Researcher: The binder covers a surface of β-strands, bordered by loops and a short helix, on the large ribosomal subunit protein bL25 from the Parcubacteria group.

The target sequence is MHQLTATKRDIFGKKTTLLREKGFLPAVLYGGGGDSQALTVEKTEFLKAWKNAGESSVLNLAIDGDGMKSVLIHDVMIDPVKSNPLHVDFYEVAQNRLLKLHVPLVFVGESDVVKSLGGVLVKVLHEVEVEALPRDLPHEIKVDISLIKSFADHILLKDLVIPAGVVLHGDKDTMIVKVDEPRTTEEIESLEKPAEIDLEKIEVEKKGKTDGEITEEVSEEK

The starting design, a 66-residue minibinder, is SAYERMMRRLIREAERLIEELRRKVEESDDPRYKELLKVVDWYDWDNPYILMFLIRKIRRLFRELQ

How does it sit?

Modeller: Its second helix lies over the target's Y30, the following loop reaches T16 and R20, and its third helix crosses D75, M77, H87 and D89. None of these binders has been made or tested, so every structure and outcome here is computed.

Researcher: What happens with W42L in the second helix and N47D in the loop?

Modeller: This variant comes out ahead in the prediction and becomes the best design so far, so both mutations carry forward. Leucine gives up the tryptophan's contacts with target F12 and V28, but keeps those with S36, Q37 and A38 and the backbone hydrogen bond to R9. Binder N47 grazed target L86, whereas D47 grazes R20, whose positive charge may suit it. Neither mutation can be credited alone.

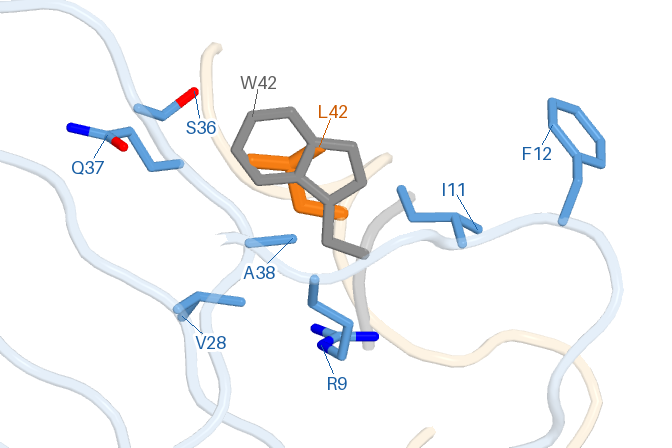
W42L near target R9, F12, V28 and Q37, with the old side chain gray, the new one orange and target residues blue. These views use one predicted model apiece and draw its polar contacts as dashes; the description keeps to bonds found in a majority of the models.

Researcher: On that background, what about V39S in the second helix with D44R in the loop?

Modeller: The calculation strongly disfavors it and gives no reliable placement. Binder V39 rested against target V28, Y30 and S36, and D44 hydrogen-bonded to target T16. Serine offers less nonpolar surface, and arginine brings positive charge toward an already basic edge, so either could be responsible.

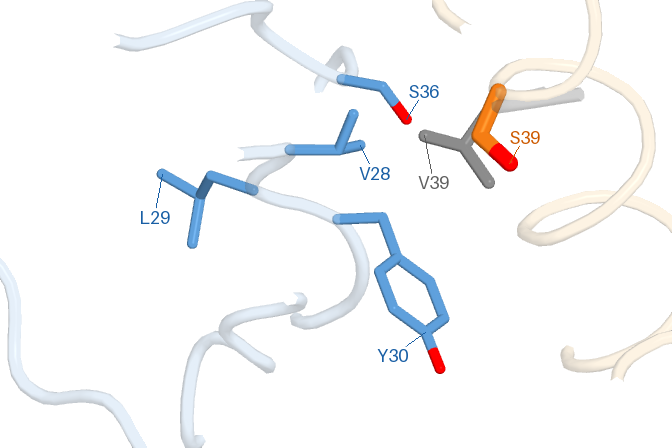
V39S beside target V28, Y30 and S36.

Researcher: And V39W, with I50S in the third helix?

Modeller: It comes out far behind. Tryptophan still meets target Y30 and hydrogen-bonds to S36, but loses V28. Binder I50 lay against target H87, which serine only brushes. The binder shifts, and its E35 loses target G31 and Y91, perhaps because the large ring needs room.

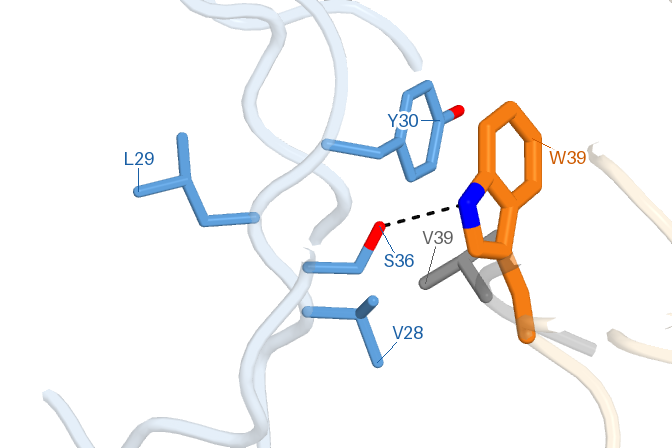
V39W with target V28, Y30 and S36.

Researcher: How does V39I fare with F53L in the third helix?

Modeller: It falls far behind in the prediction, with no dependable binding position. Isoleucine adds one carbon to the valine beside target V28 and Y30. Leucine replaces a ring that spanned target D75, V76, M77, H87 and D89. I suspect the lost ring, though this pair cannot establish that.

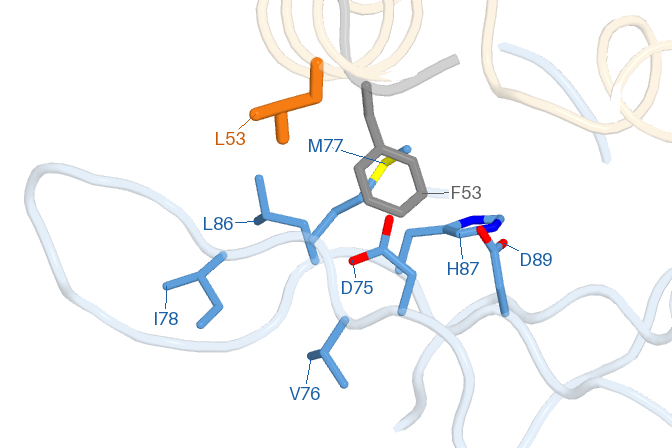
F53L near target D75, M77, H87 and D89.

Researcher: What about E35A and L42Y, both in the second helix?

Modeller: They are heavily disfavored, and the binder's placement becomes uncertain. Alanine cannot make E35's hydrogen bond to target Y91 or its salt bridge to R97. Tyrosine adds bulk by target S36, Q37 and A38, although the larger tryptophan fitted there at the start.

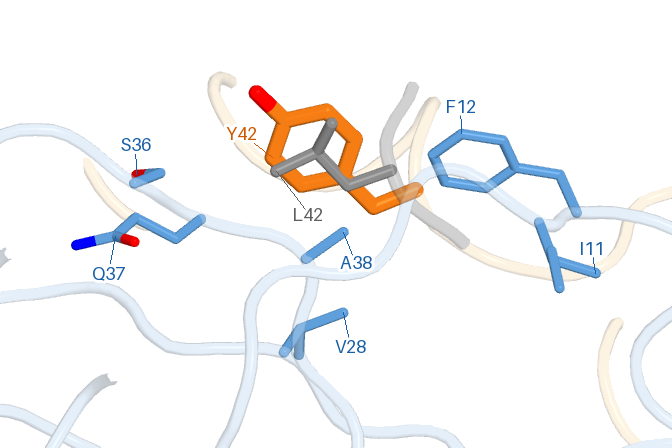
L42Y beside target S36, Q37 and A38.

Researcher: Suppose we take L36F in the second helix with I50V.

Modeller: The prediction comes out about level, so neither is kept. Phenylalanine turns a glancing contact with target Y30 into a fuller one, and valine touches target M77 instead of H87. Binder K57 gains a salt bridge to target D75 but loses Y30, so gains and losses may cancel.

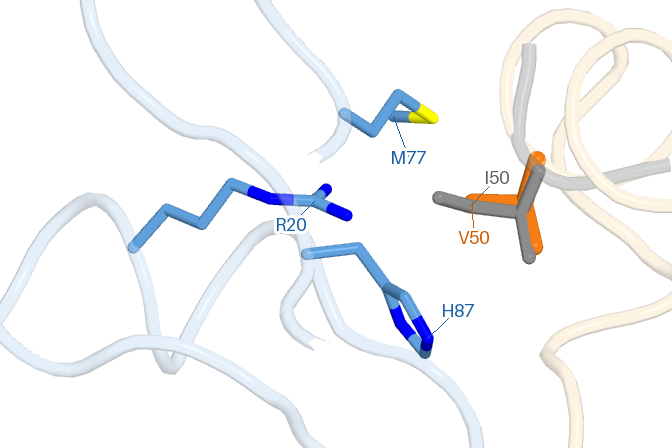
I50V among target R20, M77 and H87.

Researcher: What do F53P and K57R do in the third helix?

Modeller: They put the variant far behind, without a trustworthy model of the complex. Proline removes the F53 ring and tends to break helices. Binder K57 hydrogen-bonded to target Y30 and paired with D89. Arginine keeps that charge, but its own effect cannot be separated from the proline's.

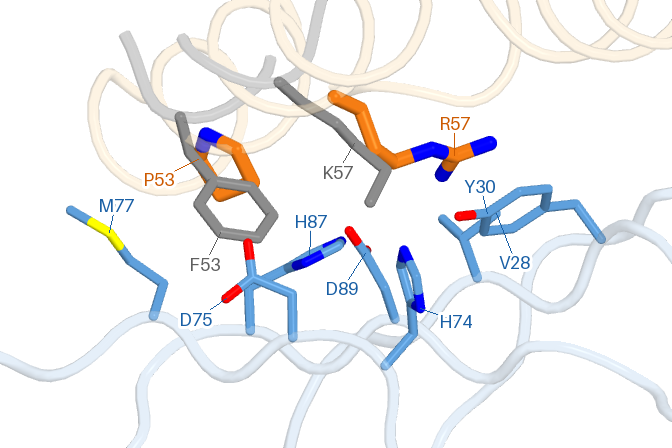
F53P and K57R facing target Y30, D75, M77, H87 and D89.

Researcher: And K57P with R60E, along the same helix?

Modeller: The calculation disfavors this by a wide margin and settles on no clear arrangement. Binder K57 and R60 formed salt bridges with target D89 and D75, respectively. Proline removes one charge and may kink the helix, while glutamate reverses the other, probably repelling D75.

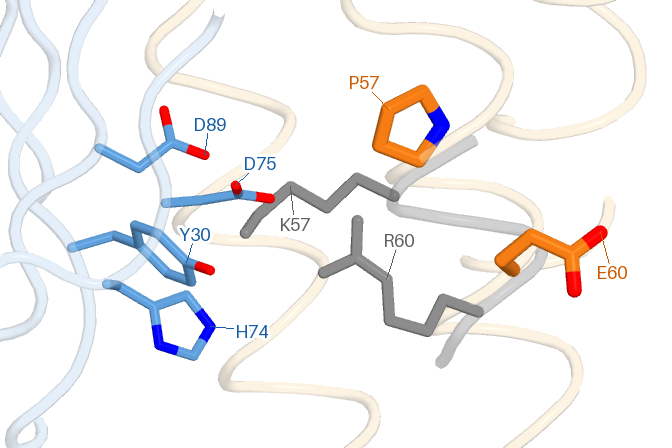
K57P and R60E, overlaid on the earlier design's pose, near target Y30, D75 and D89.

Researcher: How about D47T with F53I?

Modeller: That comes out far behind, with no credible docking. Threonine removes the negative charge near target R20. Branched isoleucine cannot copy the flat ring against target M77 and H87, which may matter more, since binder D47's contact was only slight.

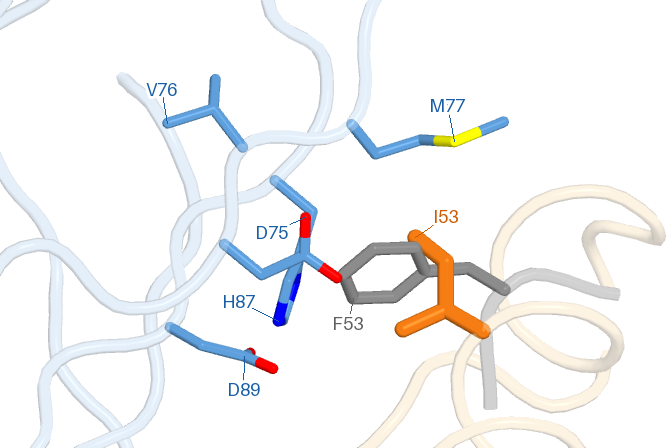
F53I against target D75, M77, H87 and D89.

Researcher: What if the loop takes Y43T and D47S?

Modeller: The variant is strongly disfavored, and where it would sit is unclear. Binder Y43 lay against target V28, H87 and D89 and hydrogen-bonded to D89. Threonine has a hydroxyl too, but probably lacks the reach. Serine also removes the charge near target R20.

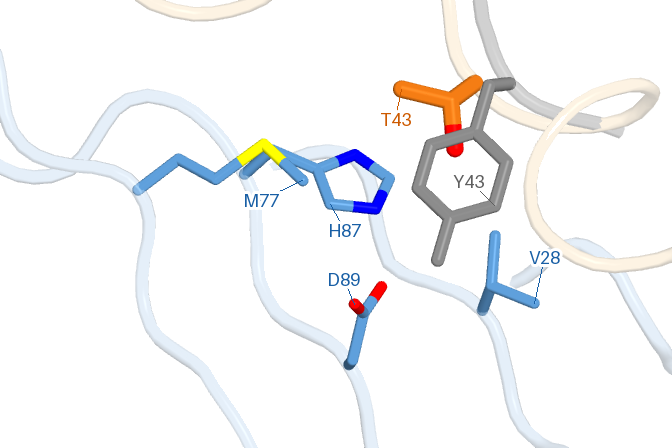
Y43T near target V28, H87 and D89.

Researcher: And Y43H, with K38Y in the second helix?

Modeller: This pair lands far behind in the prediction, also without a reliable placement. Binder K38 bonded to target S36 through its backbone, which tyrosine could in principle still do. Histidine keeps a ring at 43 but is shorter, so it may fail to span target V28 and D89.

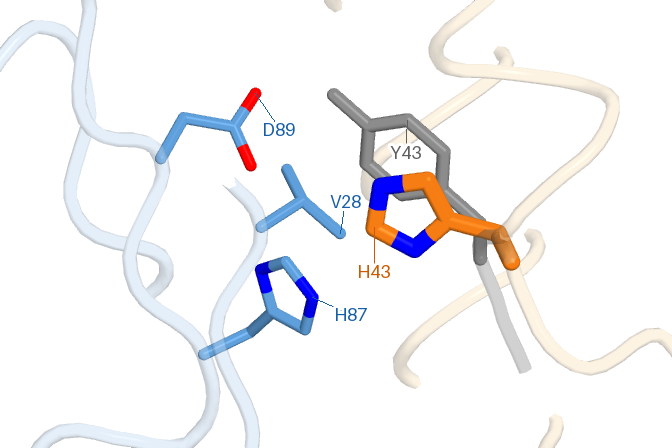
Y43H with target V28, H87 and D89.

Researcher: What comes of F53K and R60L?

Modeller: The variant comes out behind. Of the ring's target contacts, lysine keeps only M77, and leucine loses the salt bridge to target D75 with no lasting replacement. The binder shifts, and its K57 leaves target Y30. The third helix appears to be less well anchored.

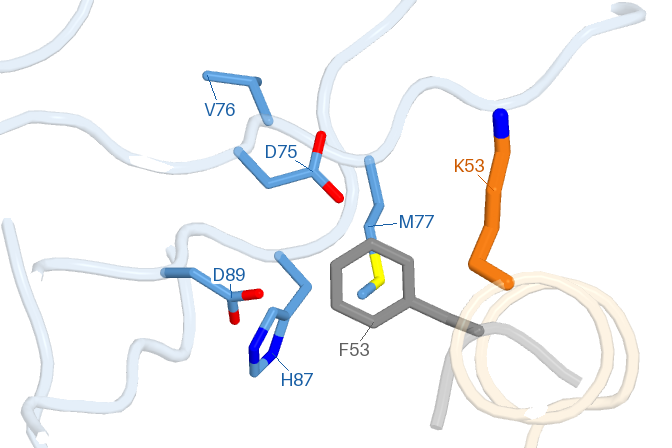
F53K near target D75, M77, H87 and D89.

Researcher: How does E35A do alongside D47W?

Modeller: It is disfavored by a large margin. Tryptophan gains contact with target R20 and L86, and alanine touches target Y30, but E35's bonds to target Y91 and R97 are gone. The added nonpolar contact seemingly cannot make up for removing these acidic side chains.

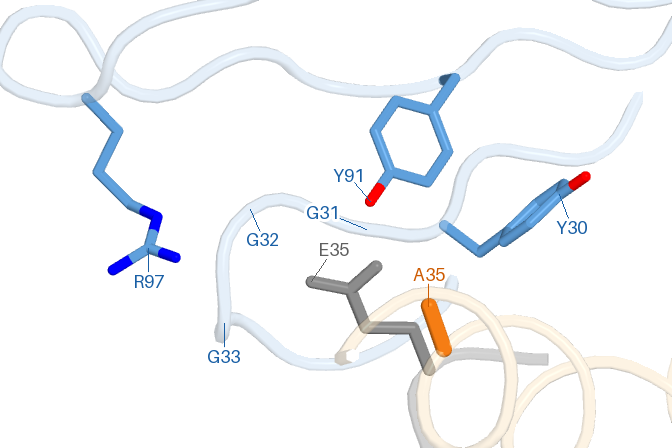
E35A near target Y30, G31, Y91 and R97.

Researcher: What about V39I together with I50E?

Modeller: The calculation favors it, making it the best design so far, and both mutations are kept. Where binder I50 simply lay against target H87, glutamate hydrogen-bonds to H87, forms a salt bridge with R20 and contacts T16 and P26. I39 keeps target V28 and Y30 but loses S36. The binder shifts, bringing its L42 onto target V28.

An acid plausibly suits this polar, positively charged spot, though neither mutation appears alone. The result also suggests that F53L was the costlier partner in the earlier V39I variant.

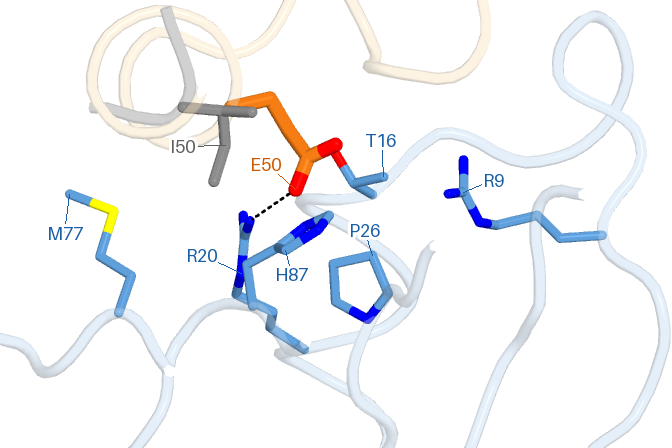
I50E among target T16, R20, P26 and H87.

Researcher: From there, what about E35A with R60F?

Modeller: It comes out far behind in the prediction. Neither new side chain holds a steady contact, so binder E35's hydrogen bond to target Y91 and R60's salt bridge to D75 both disappear. Binder R56 also loses its hydrogen bond to the backbone of target V76. Every variant with E35A falls far behind, though always with a second mutation.

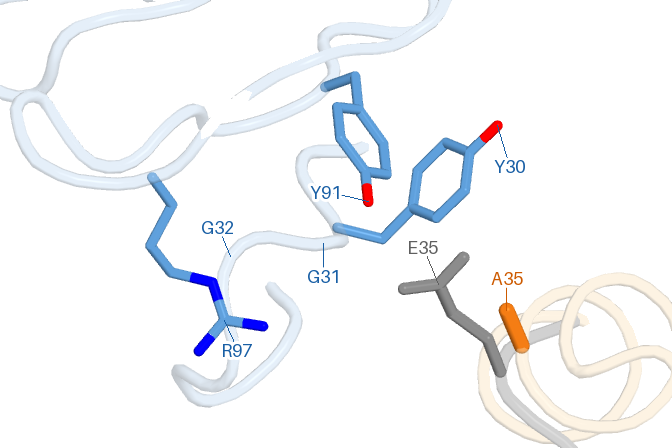
E35A beside target Y30 and Y91.

Researcher: Which design is best overall?

Modeller: The one carrying V39I, W42L, N47D and I50E. It comes out far ahead of the start, with a confidently predicted interface.

Its sequence is SAYERMMRRLIREAERLIEELRRKVEESDDPRYKELLKIVDLYDWDDPYELMFLIRKIRRLFRELQ

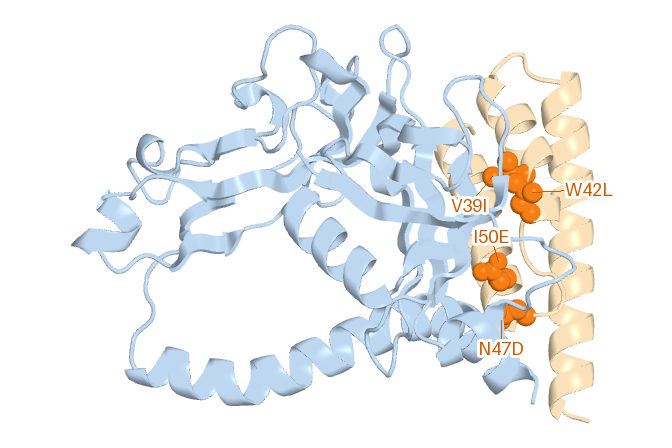
The final complex, with the target pale blue, the binder pale orange and side chains that differ from the start as orange spheres.

Researcher: So what does this target want from a binder?

Modeller: The predictions favor a nonpolar and aromatic center with matched charges on either side, although paired mutations make each position's role an inference. In the center, they favor medium-sized nonpolar side chains at binder positions 39 and 42, over target V28, Y30 and Q37. They also favor tyrosine at 43, reaching target D89, and phenylalanine at 53, across target M77 and H87.

Toward target T16 and R20, the favored binder residues are acidic: D44, D47 and E50. Toward target D75 and D89, they are basic: R56, K57 and R60. Binder E35 adds a hydrogen bond to target Y91.

The changes to avoid, by these predictions, are replacing the rings at 43 and 53, putting serine or tryptophan at 39, introducing proline into the third helix, and removing or reversing the charges at 35, 44, 47, 57 and 60.